# Editing a minibinder against a Pseudomonadota transcriptional regulator

The target is a transcriptional regulator from Pseudomonadota.

Target sequence: MIDTLDRKILSHLLANSDLTSAELGEAVGLSPSAAHRRVGSLKERGYIAGFRAVLSKAARGNPSVVLVNVTLRDQREETMAAFEREIGDVPEIRDCFLMSGEADYMLHVEVRRDDTFERIHRETLARLPGVTRLASHFVIREVFRRP

Starting binder sequence: HERRASRAEARRRLERAARRLRRALERPEGDADEVRSALNAVFFAYSLLRDGGYNDARSFELTWEEEREDGLRIFSVRLELYDGTSMRARGRVR

Predicted complex (target, then binder):
């Protein structure tokens, strides 16, 4: 269970995790050591899953984005499990959502500038188990995306 | 400094690639290599427009689906530009 102070700490870290314990403590009304201990506790309790650098688009190679609707042969548990297992091993697939609607899944695919969507489609997406239909929508502009 | 394709050049490449893809898709089945090559050309030309900041494309969609009874794949492409230029193509590919 997280209290109000822990929520305030999480809010500040979500905005900027490069804060020192002293800076965080000042923001939430704790000593540096108390802030440090609370962050450690939140990590140990699983409320902070980890820290990661957020790379710029340039550092990621200015990739193209393609959103792909996937339809499987059927909705049986083993079919979905096989598909979901294979998706997990594809680094170009940044997100995968099980959908309500006509398509079974929505994929967020990033294509590096030195690669092609055709190669990813042919070598990976079209070979995923159970797939009978792929509808790809090329993203013209990413208006924003939260990390 | 690396030179960037002009808007007119990127636009011409896209139109040429789209026509090539249409021709490949409209053949009776079996030229998977030409479809593949034409798709690469379309993707490349689209990337030139995007990288140049040219928001000419209104939509670009690719649909692939497996046709149950003969094992062929159906590819459909739709490209629309803001100036009203459009291309649609559909074909069966092994």
């Amino acid at each position: 269970m997280i209290d109000t102070l822990d929520r305030k700490i999480l809010s500040h870290l979500l905005a900027n995790s490069d804060l020192t314990s002293a800076e965080l403590g000042e923001a939430v009304g704790l000593s540096p050591s108390a802030a440090h201990r609370r962050v450690g506790s939140l990590k140990e309790r699983g409320y902070i899953a980890g820290f990661r650098a957020v790379l710029s688009k340039a550092a990621r190679g200015n990739p193209s984005v393609v959103l792909v609707n996937v339809t499987l042969r059927d909705q049986r548990e083993e079919t979905m499990a096989a598909f979901e297992r294979e998706i997990g091993d594809v680094p170009e697939i940044r997100d995968c959502f099980l959908m309500s609607g006509e398509a079974d899944y929505m994929l967020h695919v990033e294509v590096r500038r030195d690669d092609t969507f055709e190669r990813i489609h042919r070598e990976t997406l079209a070979r995923l188990p159970g797939v009978t239909r792929l509808a790809s929508h090329f993203v013209i502009r990413e208006v924003f995306r939260r990390p | 400094h690396e030179r960037r394709a002009s808007r007119a050049e990127a636009r011409r490449r896209l139109e040429r690639a789209a026509r090539r893809l249409r021709r490949a898709l409209e053949r009776p089945e079996g030229d998977a290599d030409e479809v593949r090559s034409a798709l690469n050309a379309v993707f490349f030309a689209y990337s030139l427009l995007r990288d140049g900041g040219y928001n000419d494309a209104r939509s670009f969609e690719l649909t692939w689906e497996e046709e149950r009874e003969d094992g062929l794949r159906i590819f459909s492409v739709r490209l629309e530009l803001y100036d009203g230029t459009s291309m649609r193509a559909r074909g069966r590919v092994r």

All structures and outcomes here come from computed predictions, not from measurements.

## Mutant 1: Arg50Phe

Q: Does Arg50Phe bring about stronger binding than that of the starting design?

A: No, predicted binding weakens. Arg50, in the binder's second helix, rests against target Ser64 and hydrogen-bonds to it. Phenylalanine cannot make that bond, but the mutant has no reliably modelled position on the target, so the cause is uncertain. The starting design remains the running best.

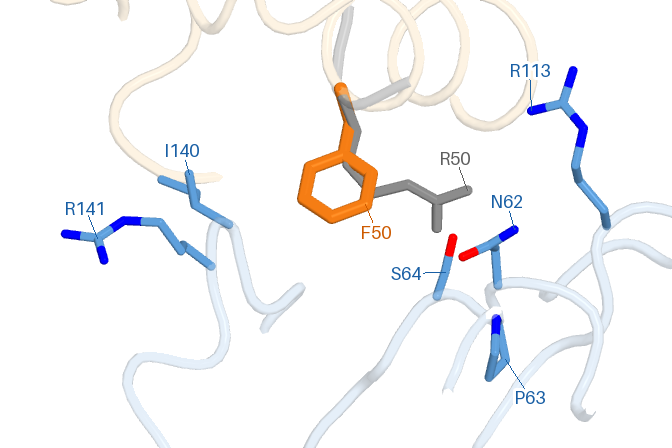
Arg50Phe, overlaid on the earlier pose near target Ser64, Arg113 and Ile140, with the old side chain gray, the new one orange and target residues blue. These views use one predicted model apiece and draw its polar contacts as dashes; the description keeps to bonds found in a majority of the models.

## Mutant 2: Leu39Lys and Thr63Gln

Q: How would you describe the impact of Leu39Lys and Thr63Gln on binding?

A: Strongly negative, by prediction. Beforehand, Leu39 in helix 2 touches target Glu118, and Thr63 in the binder's first strand touches target Arg133 and Ala135. The mutant cannot be placed with confidence. Burying a charge where leucine sat may be costly, but either edit could be responsible, and both are dropped.

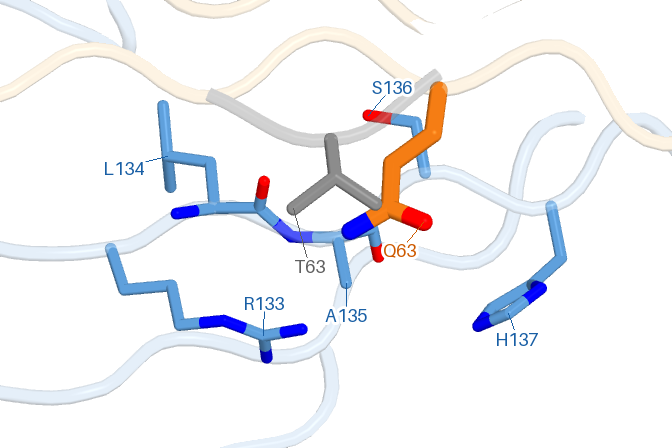
Thr63Gln, overlaid on the earlier pose beside target Arg133, Ala135 and His137.

## Mutant 3: Glu2Lys and Leu62Phe

Q: Do Glu2Lys and Leu62Phe make this binder a better binder?

A: Yes, they are predicted to. Position 62, in strand 1, keeps its backbone hydrogen bond to target Ser136, and its new ring also meets target His121. Binder Tyr46 loses a hydrogen bond to the target's Val139 backbone. Position 2, in helix 1, makes no lasting target contact either way, so aromatic packing is the likelier explanation. Both edits enter the running best.

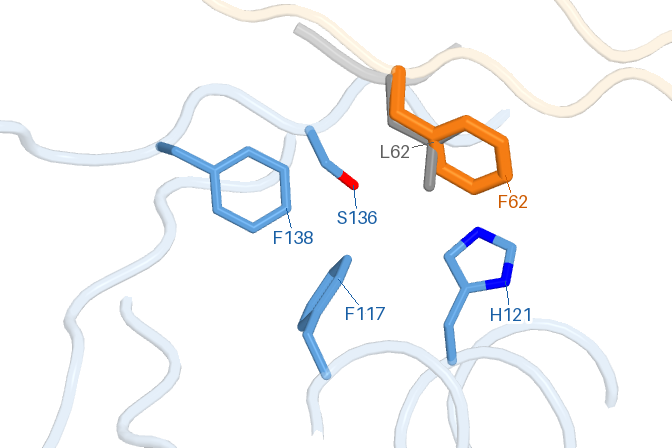
Leu62Phe among target Phe117, His121, Ser136 and Phe138.

## Mutant 4: Arg36Tyr

Q: If the binder carried Arg36Tyr, would its binding to the target get stronger?

A: Yes, it is expected to get much stronger. Arg36, in helix 2, forms a salt bridge with target Glu118 but lies close to the positive target Arg122. Tyrosine lies against both, and adds packing and a hydrogen bond with target His121.

Binder Asp33 now pairs with target Arg122, while binder Leu39 and Glu66 gain packing against target Phe117 and Thr132, respectively. Reaching His121 and relieving repulsion plausibly outweigh the lost salt bridge. The edit is kept.

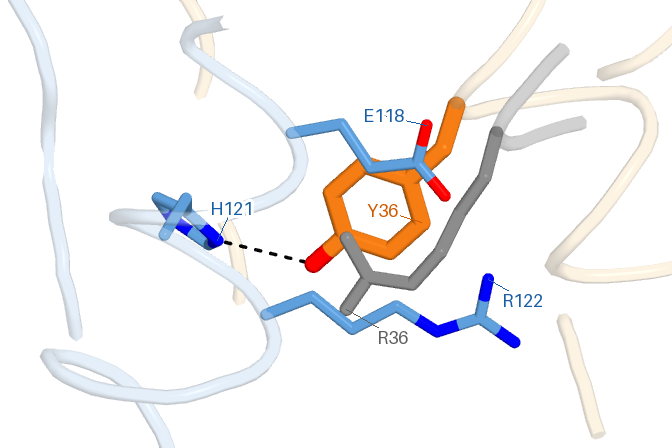
Arg36Tyr beside target Glu118, His121 and Arg122.

## Mutant 5: Ser47Arg and Ala57Val

Q: Do Ser47Arg and Ala57Val bring about stronger binding than that of the running best?

A: Yes, stronger binding is predicted. Ser47, in helix 2, only grazes target Ser64. The longer arginine reaches a target loop, lying along Arg113 and hydrogen-bonding to the backbone of Arg112, Arg113 and Asp115. In a binder loop, Val57 settles against target Ile140, which alanine hardly reaches, although binder Tyr46 loses contact with that residue. Either edit could supply the gain, and both are carried forward.

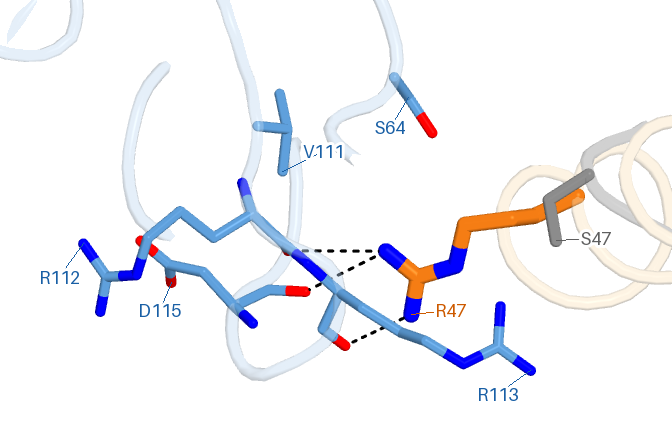
Ser47Arg with target Ser64, Arg112, Arg113 and Asp115.

## Mutant 6: Tyr46Thr and Val57Ser

Q: How would you describe the impact of Tyr46Thr and Val57Ser on binding?

A: Negative, the prediction suggests. Tyr46, in helix 2, contacts target Phe138 and hydrogen-bonds to the Val139 backbone in the running best; the shorter threonine does neither. Ser57 only brushes target Ile140, and binder Arg47 loses some of its backbone bonds. Small polar residues probably cover this hydrophobic patch poorly. Neither edit is kept.

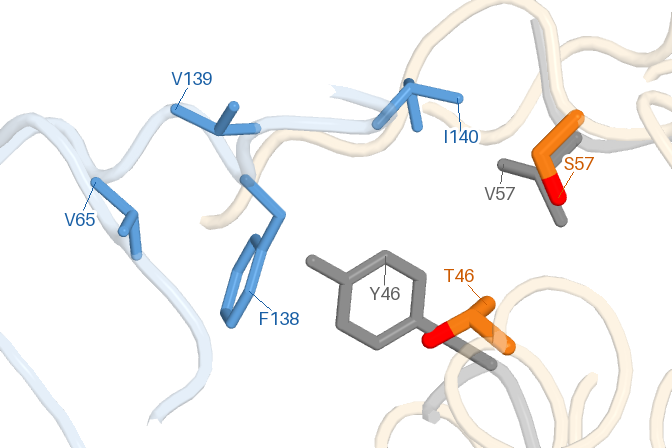
Tyr46Thr and Val57Ser near target Phe138, Val139 and Ile140.

## Mutant 7: Asp33Glu and Phe62Asn

Q: Do Asp33Glu and Phe62Asn make this binder a better binder?

A: No, a worse one, as modelled. Glu33, in helix 2, preserves the salt bridge to target Arg122. Binder Asn62 retains the backbone bond to target Ser136 but gives up the packing on His121. Losing the ring seems the likelier cause, though the edits are not tested separately. Both are discarded.

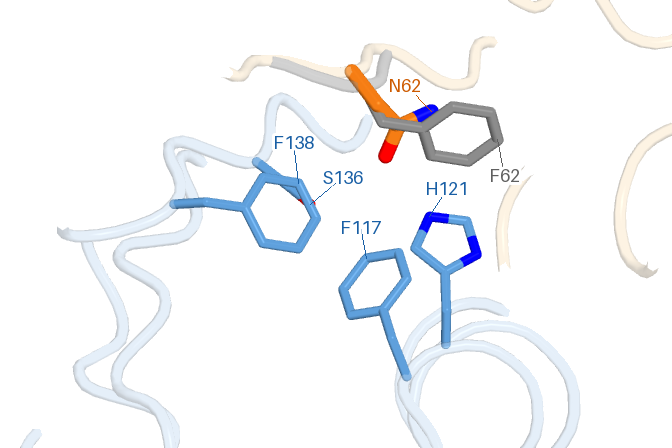
Phe62Asn among target Phe117, His121, Ser136 and Phe138.

## Mutant 8: Leu39Pro and Phe44Tyr

Q: If the binder carried Leu39Pro and Phe44Tyr, would its binding get stronger?

A: No, it is predicted to weaken sharply instead. Leu39 sits against target Phe117, whereas Pro39 just skims target Arg122, and the binder takes a different pose. Position 44, also in helix 2, has no stable target contact before or after. Proline lacks the backbone NH that a helix relies on and may distort this one. The running best is unchanged.

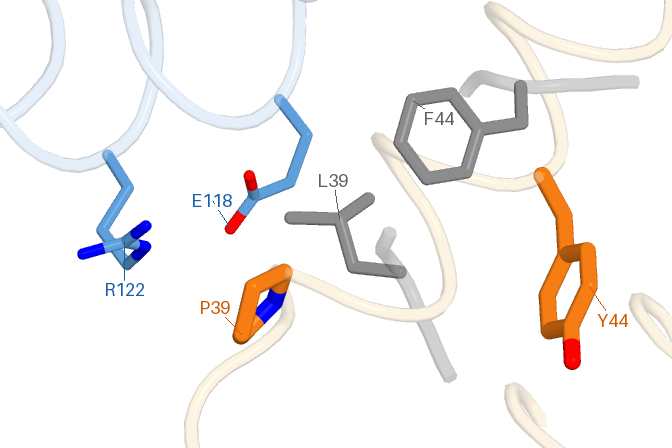
Leu39Pro and Phe44Tyr, with the old binder overlaid on the new pose near target Glu118 and Arg122.

## Mutant 9: Thr63Val

Q: Does Thr63Val bring about stronger binding than that of the running best?

A: No; predicted binding roughly matches it. Both residues lie against target Arg133 and Ala135. They share a branched shape that suits a strand, so the threonine hydroxyl appears dispensable. Thr63 stays.

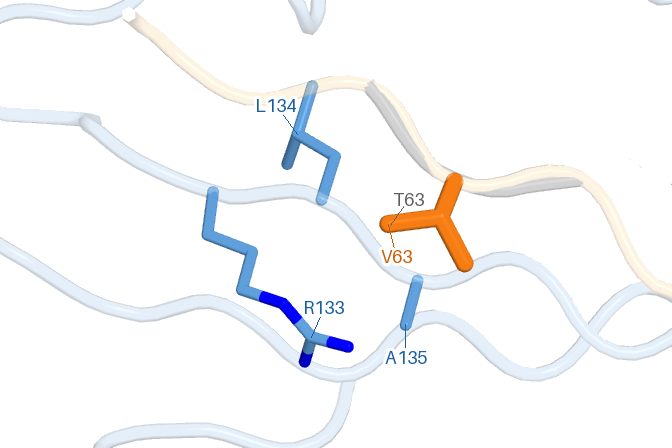
Thr63Val beside target Arg133, Leu134 and Ala135.

## Mutant 10: Lys2Glu

Q: How would you describe the impact of Lys2Glu on binding?

A: Negligible, by prediction. Neither residue holds a contact with the target, and binder Arg47 loses its bond to the target's Arg112 backbone without evident cost. Because this reverses one edit of mutant 3, it supports Leu62Phe as the source of that gain. Lys2 stays.

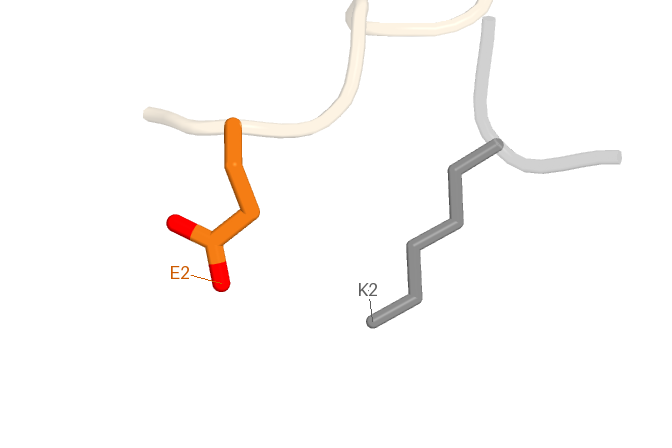
Lys2Glu, with the old binder overlaid on the new pose and no target residue near enough to draw.

## Mutant 11: Tyr36Gln and Tyr46Met

Q: Do Tyr36Gln and Tyr46Met make this binder a better binder?

A: No, it is computed to be a worse one. Gln36 touches target Glu118 but not His121 or Arg122, and binder Asp33 loses its salt bridge. Met46 still meets target Phe138 but has no hydroxyl to offer the Val139 backbone. New bonds from binder Arg50 to the backbone of target Asn62 and Pro63 apparently do not compensate. Both edits may contribute, and neither is kept.

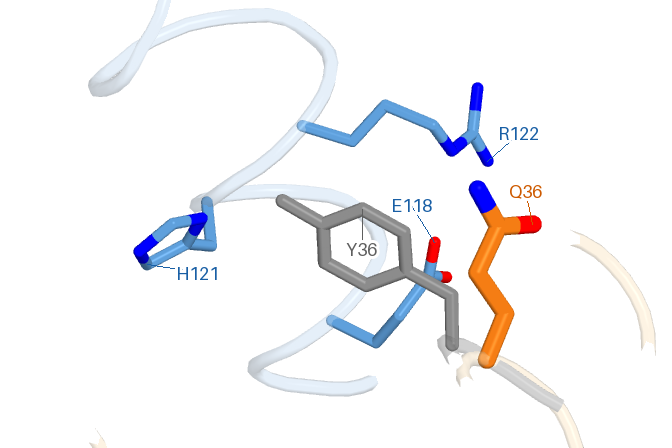
Tyr36Gln beside target Glu118, His121 and Arg122.

## Mutant 12: Val57Met

Q: If the binder carried Val57Met, would its binding get stronger?

A: No, it is expected to stay about the same. Methionine covers target Ile140 as valine does, suggesting that this loop position accepts different hydrophobic shapes. Nearby changes seem to balance: binder Tyr46 gains packing with target Val139, for example, while binder Phe60 loses its backbone bond to target Phe138. Val57 is retained.

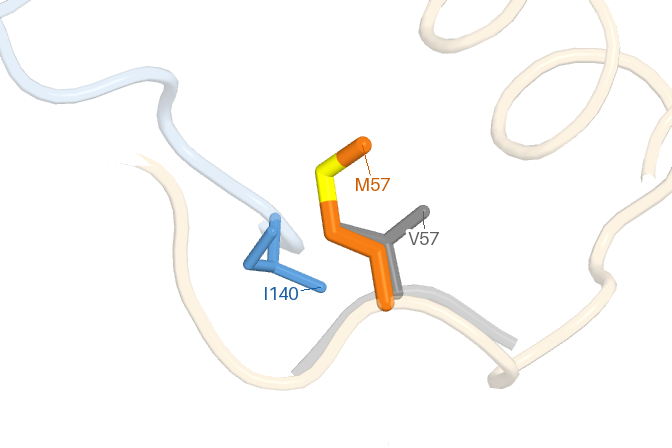
Val57Met next to target Ile140.

## Mutant 13: Ser59Phe

Q: Does Ser59Phe bring about stronger binding than that of the running best?

A: No; modelled binding is about equal. This strand 1 position makes only glancing contact with target Ile140, with either residue. A larger hydrophobic side chain presumably offers little unless it finds a surface to cover. Ser59 stays.

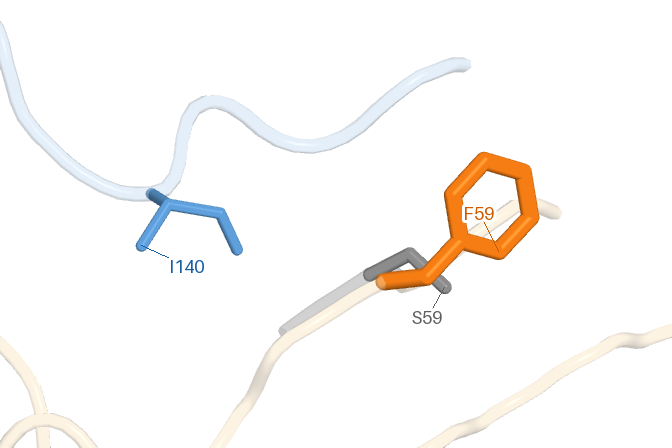
Ser59Phe near target Ile140.

## Mutant 14: Tyr36Thr

Q: How would you describe the impact of Tyr36Thr on binding?

A: Negative, according to the prediction. Threonine keeps contact with target Glu118 but falls short of His121 and Arg122. Binder Asp33 loses its salt bridge, and binder Leu39 leaves target Phe117. Since threonine is also neutral and carries a hydroxyl, this single edit suggests that tyrosine's ring and reach matter. Tyr36 stays.

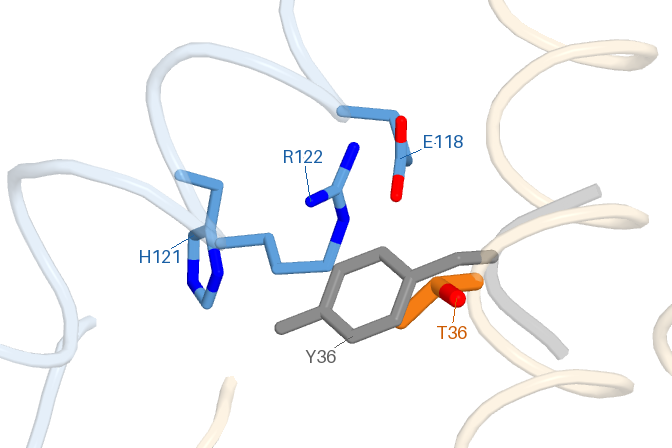
Tyr36Thr beside target Glu118, His121 and Arg122.

## Mutant 15: Arg50Leu and Val57Phe

Q: Do Arg50Leu and Val57Phe make this binder a better binder?

A: No, it is predicted to be little different. Position 50 trades its hydrogen bond with target Ser64 for packing against target Ile140, which Phe57 also touches. Either the bond is dispensable or hydrophobic contact makes up for it, so its loss alone may not explain mutant 1. Neither edit is adopted.

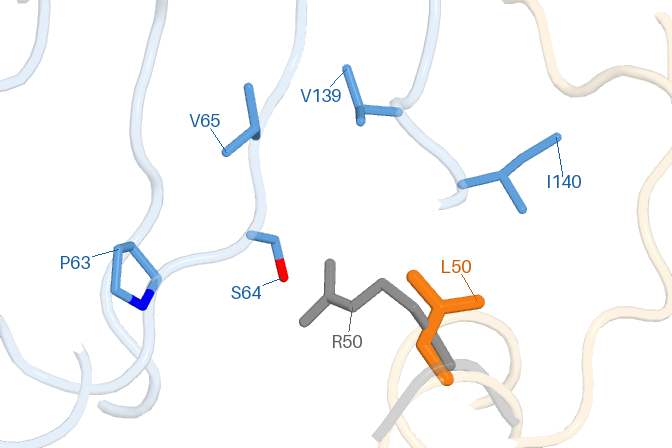
Arg50Leu near target Ser64, Val65 and Ile140.

## Mutant 16: Tyr36Glu and Asp51Arg

Q: If the binder carried Tyr36Glu and Asp51Arg, would its binding get stronger?

A: No, predicted binding would weaken greatly. Glu36 loses target His121 and Arg122 and places a negative charge beside target Glu118. Further along helix 2, Arg51 replaces a salt bridge to target Arg113 with a pairing of positive charges. Repulsion at both sites probably compounds the loss of tyrosine, though each edit's share is unknown. Both are dropped.

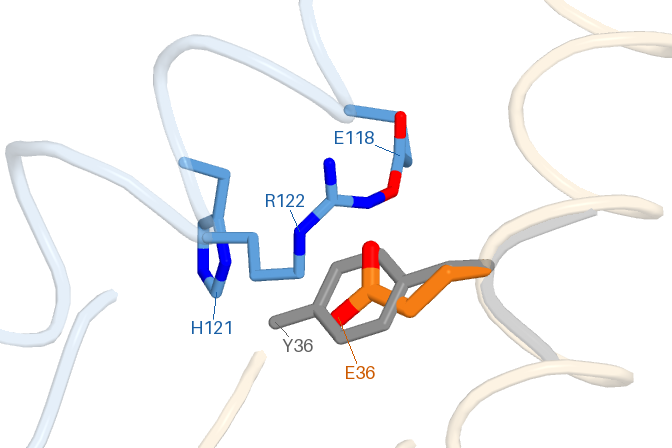
Tyr36Glu beside target Glu118, His121 and Arg122.

## Mutant 17: Arg47Trp and Glu65Tyr

Q: Do Arg47Trp and Glu65Tyr bring about stronger binding than that of the running best?

A: No, computed binding is far weaker. Trp47 spreads over target Asn62, Pro63, Ser64 and Arg113 but makes none of arginine's bonds to the loop backbone. Tyr65, in strand 1, still touches target Arg133, now without a complementary charge. Added bulk seems a poor substitute for these polar interactions, though neither edit can be singled out. Neither is kept.

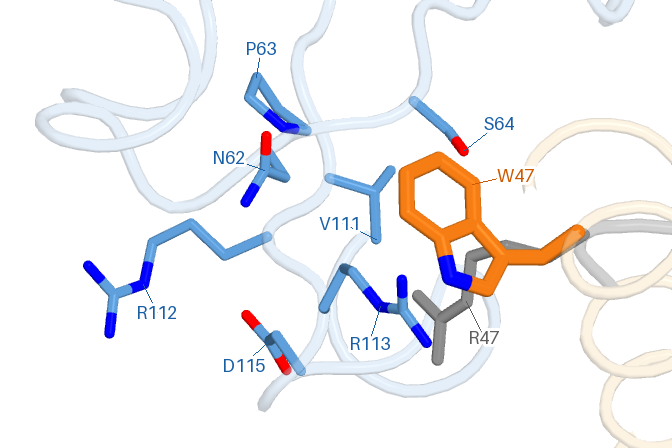
Arg47Trp among target Asn62, Pro63, Ser64, Arg112, Arg113 and Asp115.

## The overall best design

Mutant 5 is the overall best, with predicted binding far better than the start's and a confidently modelled interface. It carries Glu2Lys, Arg36Tyr, Ser47Arg, Ala57Val and Leu62Phe.

Final binder sequence: HKRRASRAEARRRLERAARRLRRALERPEGDADEVYSALNAVFFAYRLLRDGGYNDVRSFEFTWEEEREDGLRIFSVRLELYDGTSMRARGRVR

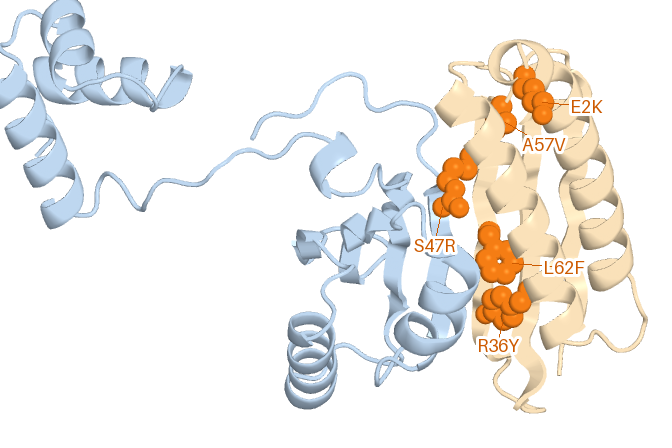
The final complex, with the target pale blue, the binder pale orange and side chains that differ from the start as orange spheres.

## What this target wants from a binder

The predictions favor an interface carried by the binder's first strand and second helix. Strand positions 60, 62, 64 and 66 pair their backbone with target Phe138, Ser136, Leu134 and Thr132. Phenylalanine appears to suit position 62 by reaching target His121. Binder Phe43, Phe60 and Trp64 also supply aromatic packing, although no mutant tests them.

On the helix, the clearest preference is tyrosine at 36, spanning target Glu118, His121 and Arg122. Paired edits suggest leucine at 39 for target Phe117, tyrosine at 46 for target Phe138 and Val139, and arginine at 47 for the loop backbone around target Arg113. Acidic residues at 33 and 51 complement target Arg122 and Arg113. Loop position 57 appears to want a hydrophobic side chain large enough to reach target Ile140.

The predictions disfavor mutants that put proline in the contact helix, bring like charges together, or replace the aromatics at 36, 46 and 62 with smaller polar residues. Bulky aromatics at 47 and 50 also look unfavorable, while positions 2 and 59 tolerate the edits tried.